Biochemist: Which surface does this antibody Fv cover on its target, a bacterial DUF3850 domain-containing protein?

Target: MSRQHHYLKCETEYFQAIECGEKKFEFRKNDRNFTEYDMVYLVETVQEIETGRTLPALEIKYILYGPAFGLPEEYCIFNW

Starting Fv: VH: QVQLQESGPGLVAPSQSLSITCTVSGFSLTSHFVNWVRQPPGKGLEWLGMIFLNGDSVYNSALKSRLSISKDNSKSQVFLKMNSLHTDDTARYYCARFLNSALDYWGQGTTVTVSS VL: DIVLTQSPASLSASVGETVTITCRASGNVDNDLAWYQQKQGKSPQLLVYYASRLADGVPSRFSGSGSGTQYSLKINSLQPDDFGSYYCQHSDLPLTFGGGTKLEIK

Predicted structure:
């Protein structure tokens, strides 16, 4: 399988936490078949409107698929 | 002021390659995404691909084997290359900025005719 | 890939009428749906993003609506300047366009 590329919206408080290094994961509905090795481009939003800021590309290193530990079946957690 | 402008060859022979340059101003290629779209005469719009901030690209799956999108951030230029041209590749080629999950600014487009 | 089916393919209406153009998606697009207007000989112009938000400078007689797989563009009080083609677009990767709707003003 070739590496997928994902354009993902991220609300400003979470975007800023990732930007400063405090948040190193995403918890999302697995609606794009996220897999390890995929590239993610997080774009900052305020109330769902993009600010024009985007983080450097992130490569998914590990992904946990639901169901697990209260993580619903349709969801996943990944880091980079 | 956001602007995009395409520059291409006009007339190209079949089996040759097409190269088009999109020059942008009013925004940075280090913070915004650019897409290529084409429109054959009298027909609808067809998405060709998107280039990401790191220089990676994704393409229309039907055309992927013949397409290459690249950029030069310092020159504010995005490049489209298409190999092995057919007459069906005759179209107006546009570049457009992607923001808010939409193509919010478009160039004027450049017409490419593929003919012997 | 998401396939977008626009209806109608062409439409004639008089100035002052209200028209609605529809866009049906082959799968849920979660409001990642944009609308464009293209006047003859010109580049497309963004009308609506996120299904219902008007782009800057777009008259309020335009409105977008819908969710899931069903979306619409409504033009109230049709003006002569509204002549042209209209396209919907799934605005998540891979991007796809509807087949277009040609609007002719009588």

Structural biologist: It covers strands bearing target H5, Y7, K9, Y41, V43 and T54, plus loops around R32, E50 and A57. Binder residues are marked HC for heavy chain or LC for light chain, and numbered sequentially along each. All structures and binding effects here are computed, and none has been tested experimentally.

Biochemist: What does HC F52Y do, in CDR-H2?

Structural biologist: HC F52 rests against target H5 and Y41. With tyrosine, predicted affinity falls sharply. The model cannot place the binder reliably, so any cost of burying the added hydroxyl is conjecture.

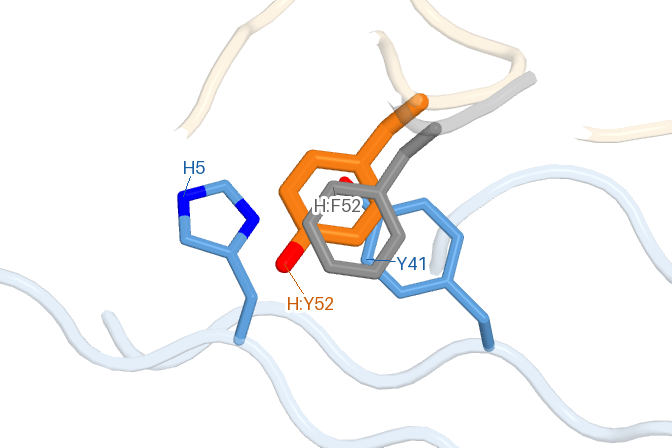
HC F52Y beside target H5 and Y41, with the old side chain gray, the new one orange and target residues blue. These views use one predicted model apiece and draw its polar contacts as dashes; the description keeps to bonds found in a majority of the models.

Biochemist: And HC L99F, in CDR-H3?

Structural biologist: The leucine lies against target E50. This candidate comes out ahead in the prediction and becomes the template. The ring keeps E50 and reaches target G52, probably covering more of that loop. Elsewhere, HC D56 gains a hydrogen bond to target H5, while LC Y50 loses one to E50.

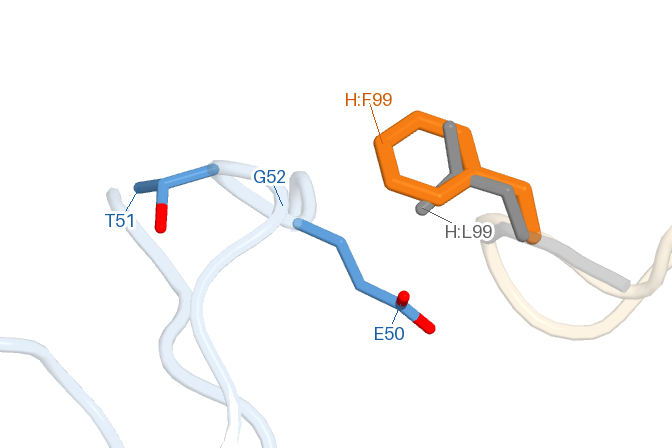
HC L99F with target E50, T51 and G52.

Biochemist: Suppose HC F98R/F99Y is combined with LC D92S?

Structural biologist: In CDR-H3, HC F98 contacts target Y7, and HC F99 contacts E50 and G52; in CDR-L3, LC D92 forms a salt bridge with target R32. Predicted binding is greatly reduced. No dependable binding geometry emerges, and the three mutations cannot be judged separately.

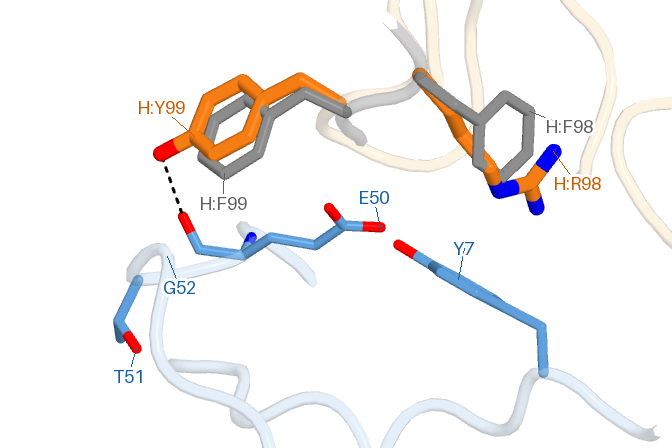
HC F98R/F99Y with target Y7, E50, T51 and G52.

Biochemist: What about HC S31F/F33Y/F98W?

Structural biologist: HC S31, in CDR-H1, grazes target G52 and T54, while both phenylalanines meet target Y7. Predicted affinity falls. HC F31 finds no stable partner; HC Y33 and W98 retain Y7, the tryptophan adding a hydrogen bond. Polar contacts shift elsewhere and LC Y50 leaves target K9, so the larger residues may collectively disturb the fit.

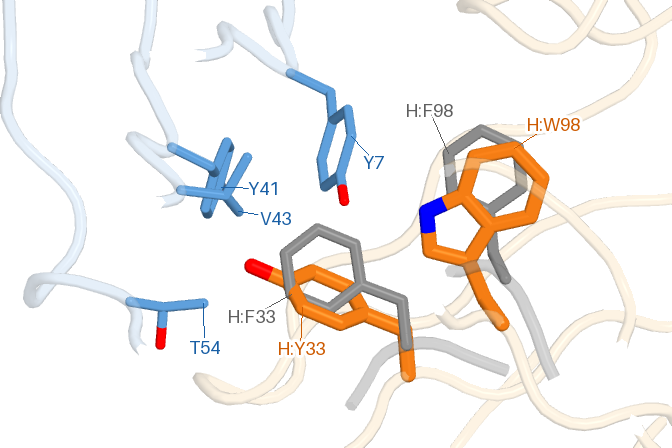
HC F33Y/F98W with target Y7, Y41, V43 and T54.

Biochemist: How does HC F52Y fare now that HC F99 is present?

Structural biologist: The phenylalanine still sits against target H5 and Y41. The candidate comes out far behind in the prediction. Tyrosine keeps both neighbors, so the contacts leave the loss unexplained.

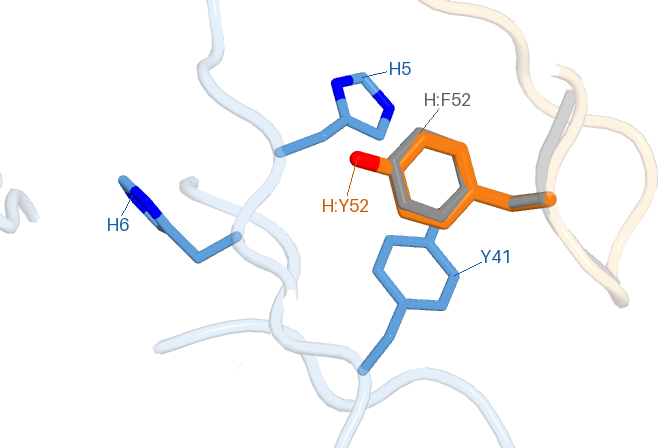
HC F52Y with target H5, H6 and Y41.

Biochemist: What happens with LC D92Q alone?

Structural biologist: The aspartate pairs with target R32. Predicted binding is reduced. Glutamine only brushes the arginine, and HC N100 loses its packing against target E50. The missing negative charge is the likely cause.

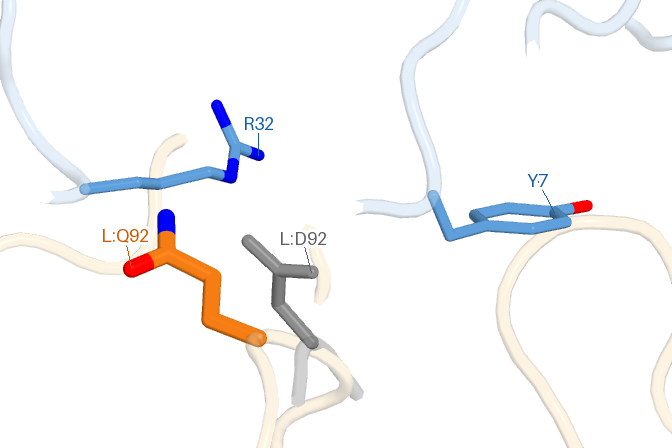
LC D92Q with target Y7 and R32.

Biochemist: And HC L53F, in CDR-H2?

Structural biologist: The leucine touches only target T54. Predicted affinity rises, making this the template. Phenylalanine spans target Y41, T54, P56 and A57, a patch that seems to suit a broad nonpolar ring. HC S101 also gains hydrogen bonds to target Y7 and K9, although HC D56 loses its bond to H5 and LC Y50 loses contacts with K9 and E48.

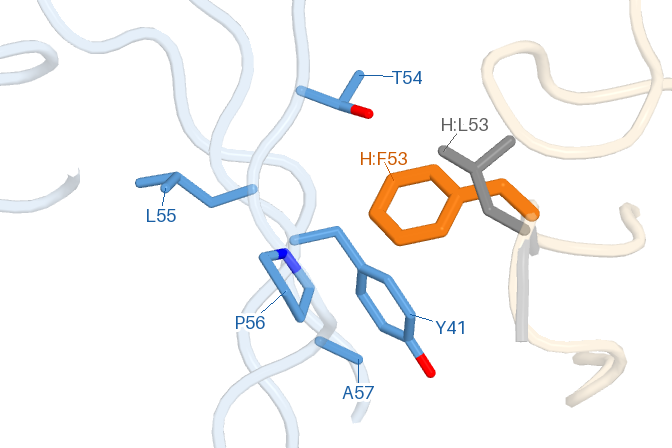
HC L53F with target Y41, T54, L55, P56 and A57.

Biochemist: What comes of HC F52L/F53L/S57D?

Structural biologist: HC F52 contacts target H5 and Y41, HC F53 covers that new patch, and HC S57 skims H5. There is a steep fall in predicted affinity. HC L52 keeps both partners and HC D57 remains peripheral, but HC L53 retreats to T54 alone. Lost aromatic surface plausibly contributes, though no mutation is isolated here.

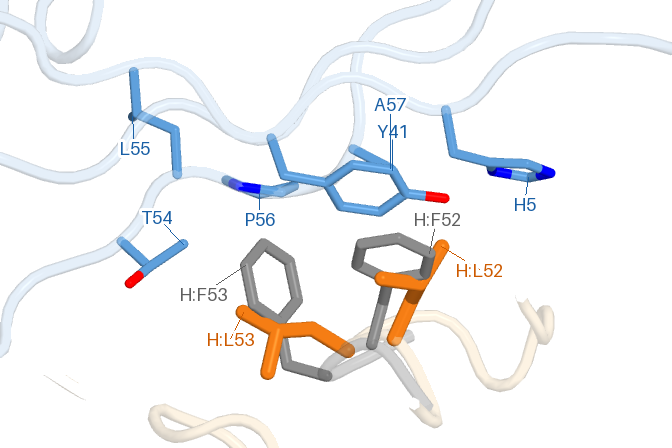
HC F52L/F53L with target H5, Y41, T54, L55, P56 and A57.

Biochemist: Does HC V58I change anything?

Structural biologist: This CDR-H2 valine leans on target H5. Predicted binding is essentially unchanged, so the template keeps valine. Isoleucine holds the same contact, and LC L93 now meets target H6 and Y7. The extra methylene appears to be accommodated without benefit.

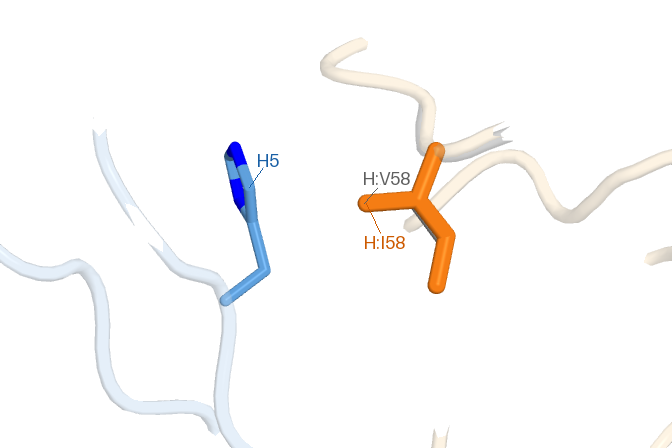
HC V58I with target H5.

Biochemist: How about HC N100Y, in CDR-H3?

Structural biologist: The asparagine nestles against target E50 with two hydrogen bonds, one from its own backbone and one to the glutamate's backbone. The candidate comes out behind in the prediction. Tyrosine keeps the packing and the first bond but loses the second, suggesting that the small amide matters. HC S101 gains a bond to E50, but CDR-H2 loses contact with target A57.

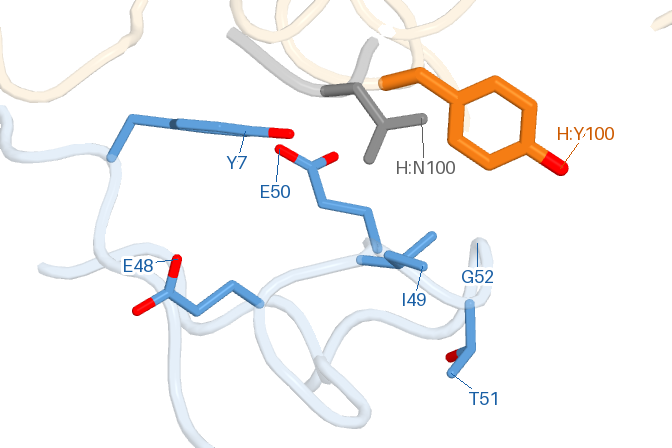
HC N100Y with target Y7, E48, I49, E50, T51 and G52.

Biochemist: And HC F98W by itself?

Structural biologist: HC F98 lies against target Y7. Predicted affinity falls. Tryptophan still meets Y7, but the backbone hydrogen bond from HC S101 to that tyrosine disappears. The bulkier ring may nudge CDR-H3 out of place.

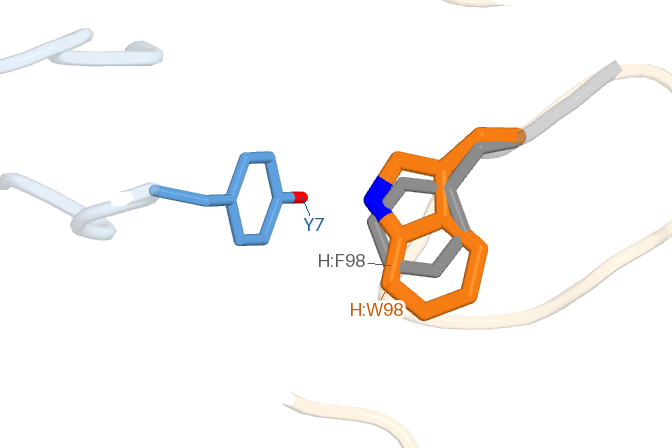
HC F98W with target Y7.

Biochemist: What does LC D92N do?

Structural biologist: It replaces the aspartate bridging to target R32. Predicted binding is reduced. Asparagine hydrogen-bonds to the arginine, while HC F53 and N54 lose target A57. With both neutral amides trailing, the charge itself probably matters.

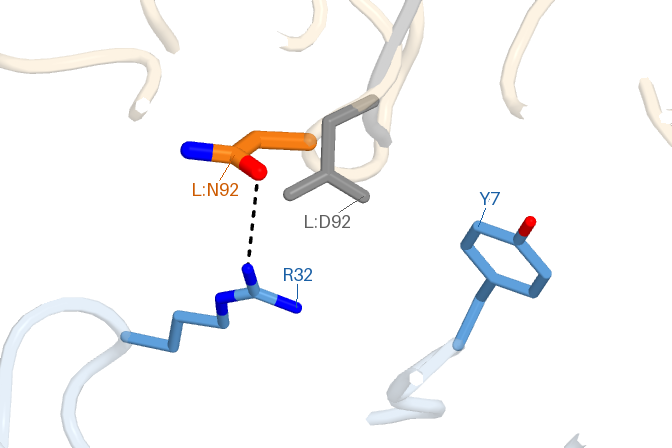
LC D92N with target Y7 and R32.

Biochemist: What about HC F98D?

Structural biologist: Here again the starting point is the ring against target Y7. Predicted affinity falls a long way. Aspartate scarcely reaches Y7, and contacts with target Y41, I49 and A57 are lost elsewhere. A short, charged group is presumably a poor substitute for aromatic packing.

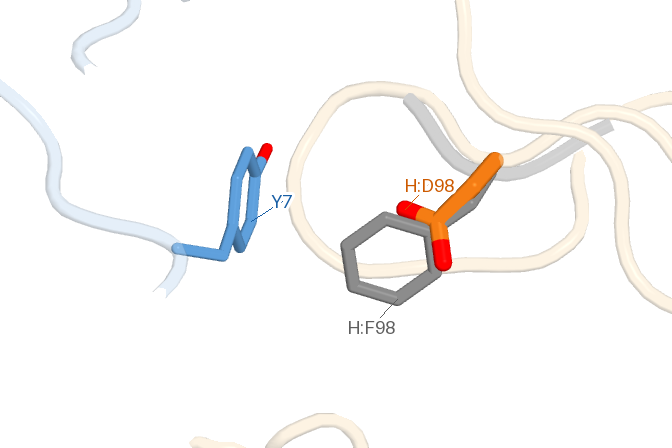
HC F98D with target Y7.

Biochemist: How does HC H32N/N54D/S57A fare?

Structural biologist: HC H32, in CDR-H1, has no persistent target contact. HC N54 hydrogen-bonds to target Y41 and touches both it and A57, while HC S57 skims target H5. Predicted binding is improved, and all three mutations enter the template. HC D54 preserves the asparagine's contacts, HC N32 and A57 make no lasting ones, and HC D56 switches its hydrogen bond from target Y41 to H5. CDR-H2 may sit more favorably, but no single mutation can take the credit.

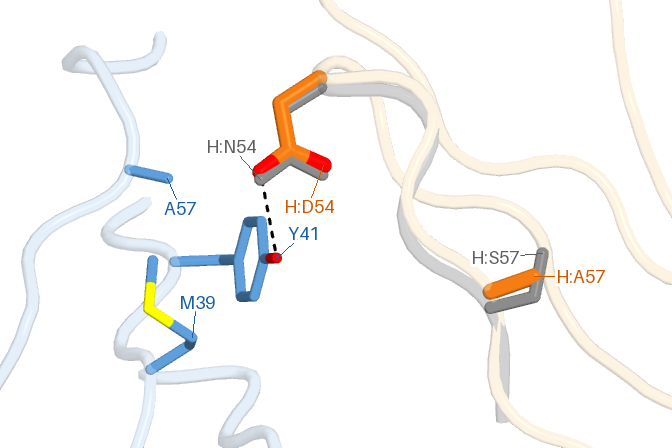
HC N54D/S57A with target M39, Y41 and A57.

Biochemist: And HC F52Y in this altered loop?

Structural biologist: HC F52 remains against target H5 and Y41. The prediction puts the candidate behind. Tyrosine keeps both contacts and adds a hydrogen bond to the H5 backbone. Perhaps that bond does not repay the cost of stripping water from the hydroxyl.

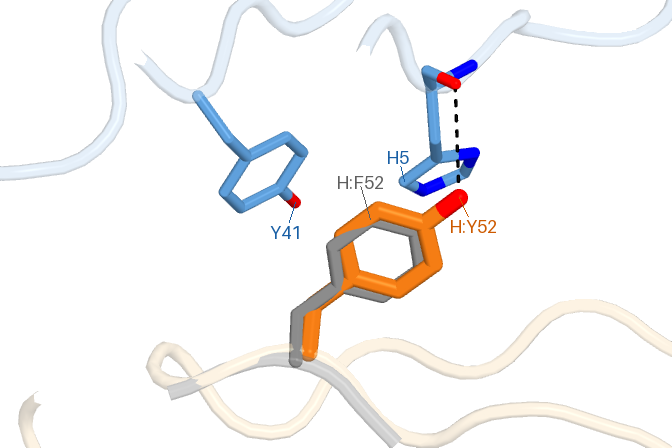
HC F52Y with target H5 and Y41.

Biochemist: What if it comes as HC F52Y/F53I/V58D?

Structural biologist: In this template, HC F52 meets target H5 and Y41, HC F53 meets Y41 and T54, and HC V58 meets H5. Predicted affinity is about level, and the template stands. HC Y52 keeps its partners, HC I53 touches target Y41 and P56, and HC D58 adds a hydrogen bond to H5. Since the tyrosine alone is unfavorable, its companions apparently compensate, possibly through that bond.

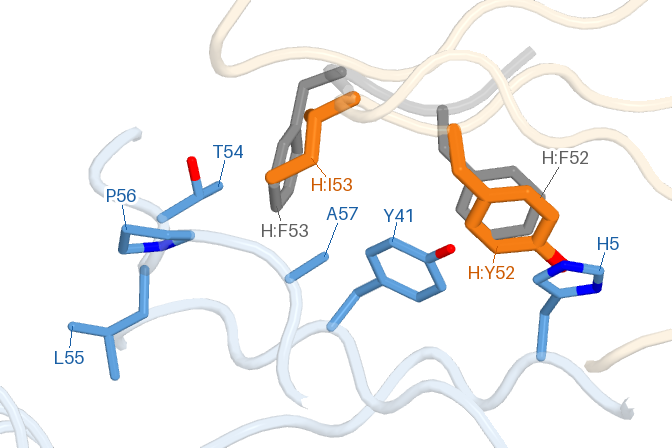
HC F52Y/F53I with target H5, Y41, T54, L55, P56 and A57.

Biochemist: What does HC F33Y do alone?

Structural biologist: This CDR-H1 ring contacts target Y7, Y41 and V43. Predicted affinity falls. Tyrosine gains a hydrogen bond to target T54 but gives up Y41; HC D54 also loses target A57, and HC S101 its bond to Y7. The hydroxyl may draw the ring away from a better nonpolar fit.

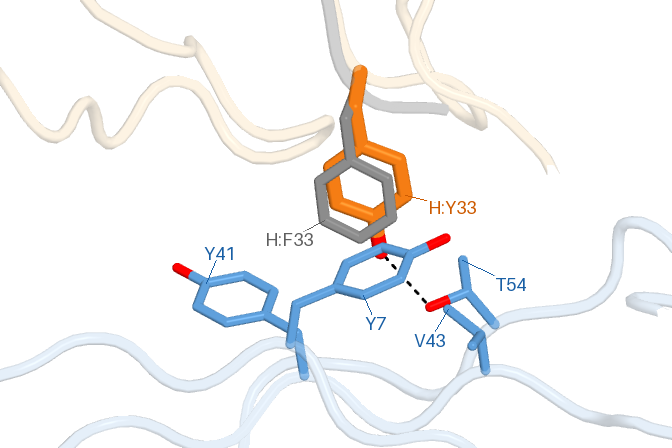
HC F33Y with target Y7, Y41, V43 and T54.

Biochemist: Which design is best overall?

Structural biologist: The one carrying HC H32N/L53F/N54D/S57A/L99F, with LC unchanged. It comes out far ahead of the starting Fv in the prediction, and its interface is modeled with confidence.

Final Fv: VH: QVQLQESGPGLVAPSQSLSITCTVSGFSLTSNFVNWVRQPPGKGLEWLGMIFFDGDAVYNSALKSRLSISKDNSKSQVFLKMNSLHTDDTARYYCARFFNSALDYWGQGTTVTVSS VL: DIVLTQSPASLSASVGETVTITCRASGNVDNDLAWYQQKQGKSPQLLVYYASRLADGVPSRFSGSGSGTQYSLKINSLQPDDFGSYYCQHSDLPLTFGGGTKLEIK

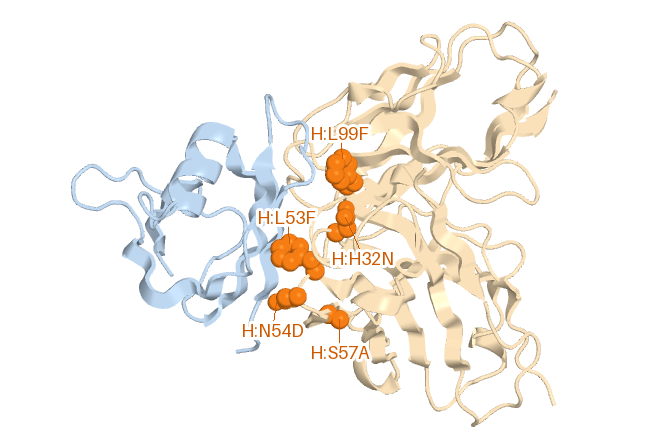
The final complex, with the target pale blue, the binder pale orange and side chains that differ from the start as orange spheres.

Biochemist: So what does this target want from a binder?

Structural biologist: The predictions favor phenylalanines at HC 33, 52, 53 and 98, covering target H5, Y7, Y41, V43 and T54, and another at HC 99 against E50 and G52. Around them sit small polar residues: HC D54 bonds to target Y41, HC D56 to H5, HC N100 to E50, and HC S101 to Y7 and K9. LC 92 is best left negatively charged opposite target R32, while LC Y49, Y50 and R53 cover the E48 and I49 loop. HC 58 accepts either valine or isoleucine.

The predictions argue against tyrosine as a lone change at HC 33, 52 or 100, tryptophan or aspartate at HC 98, and neutral amides at LC 92. In these models, an extra hydrogen bond does not by itself justify altering a ring that already fits.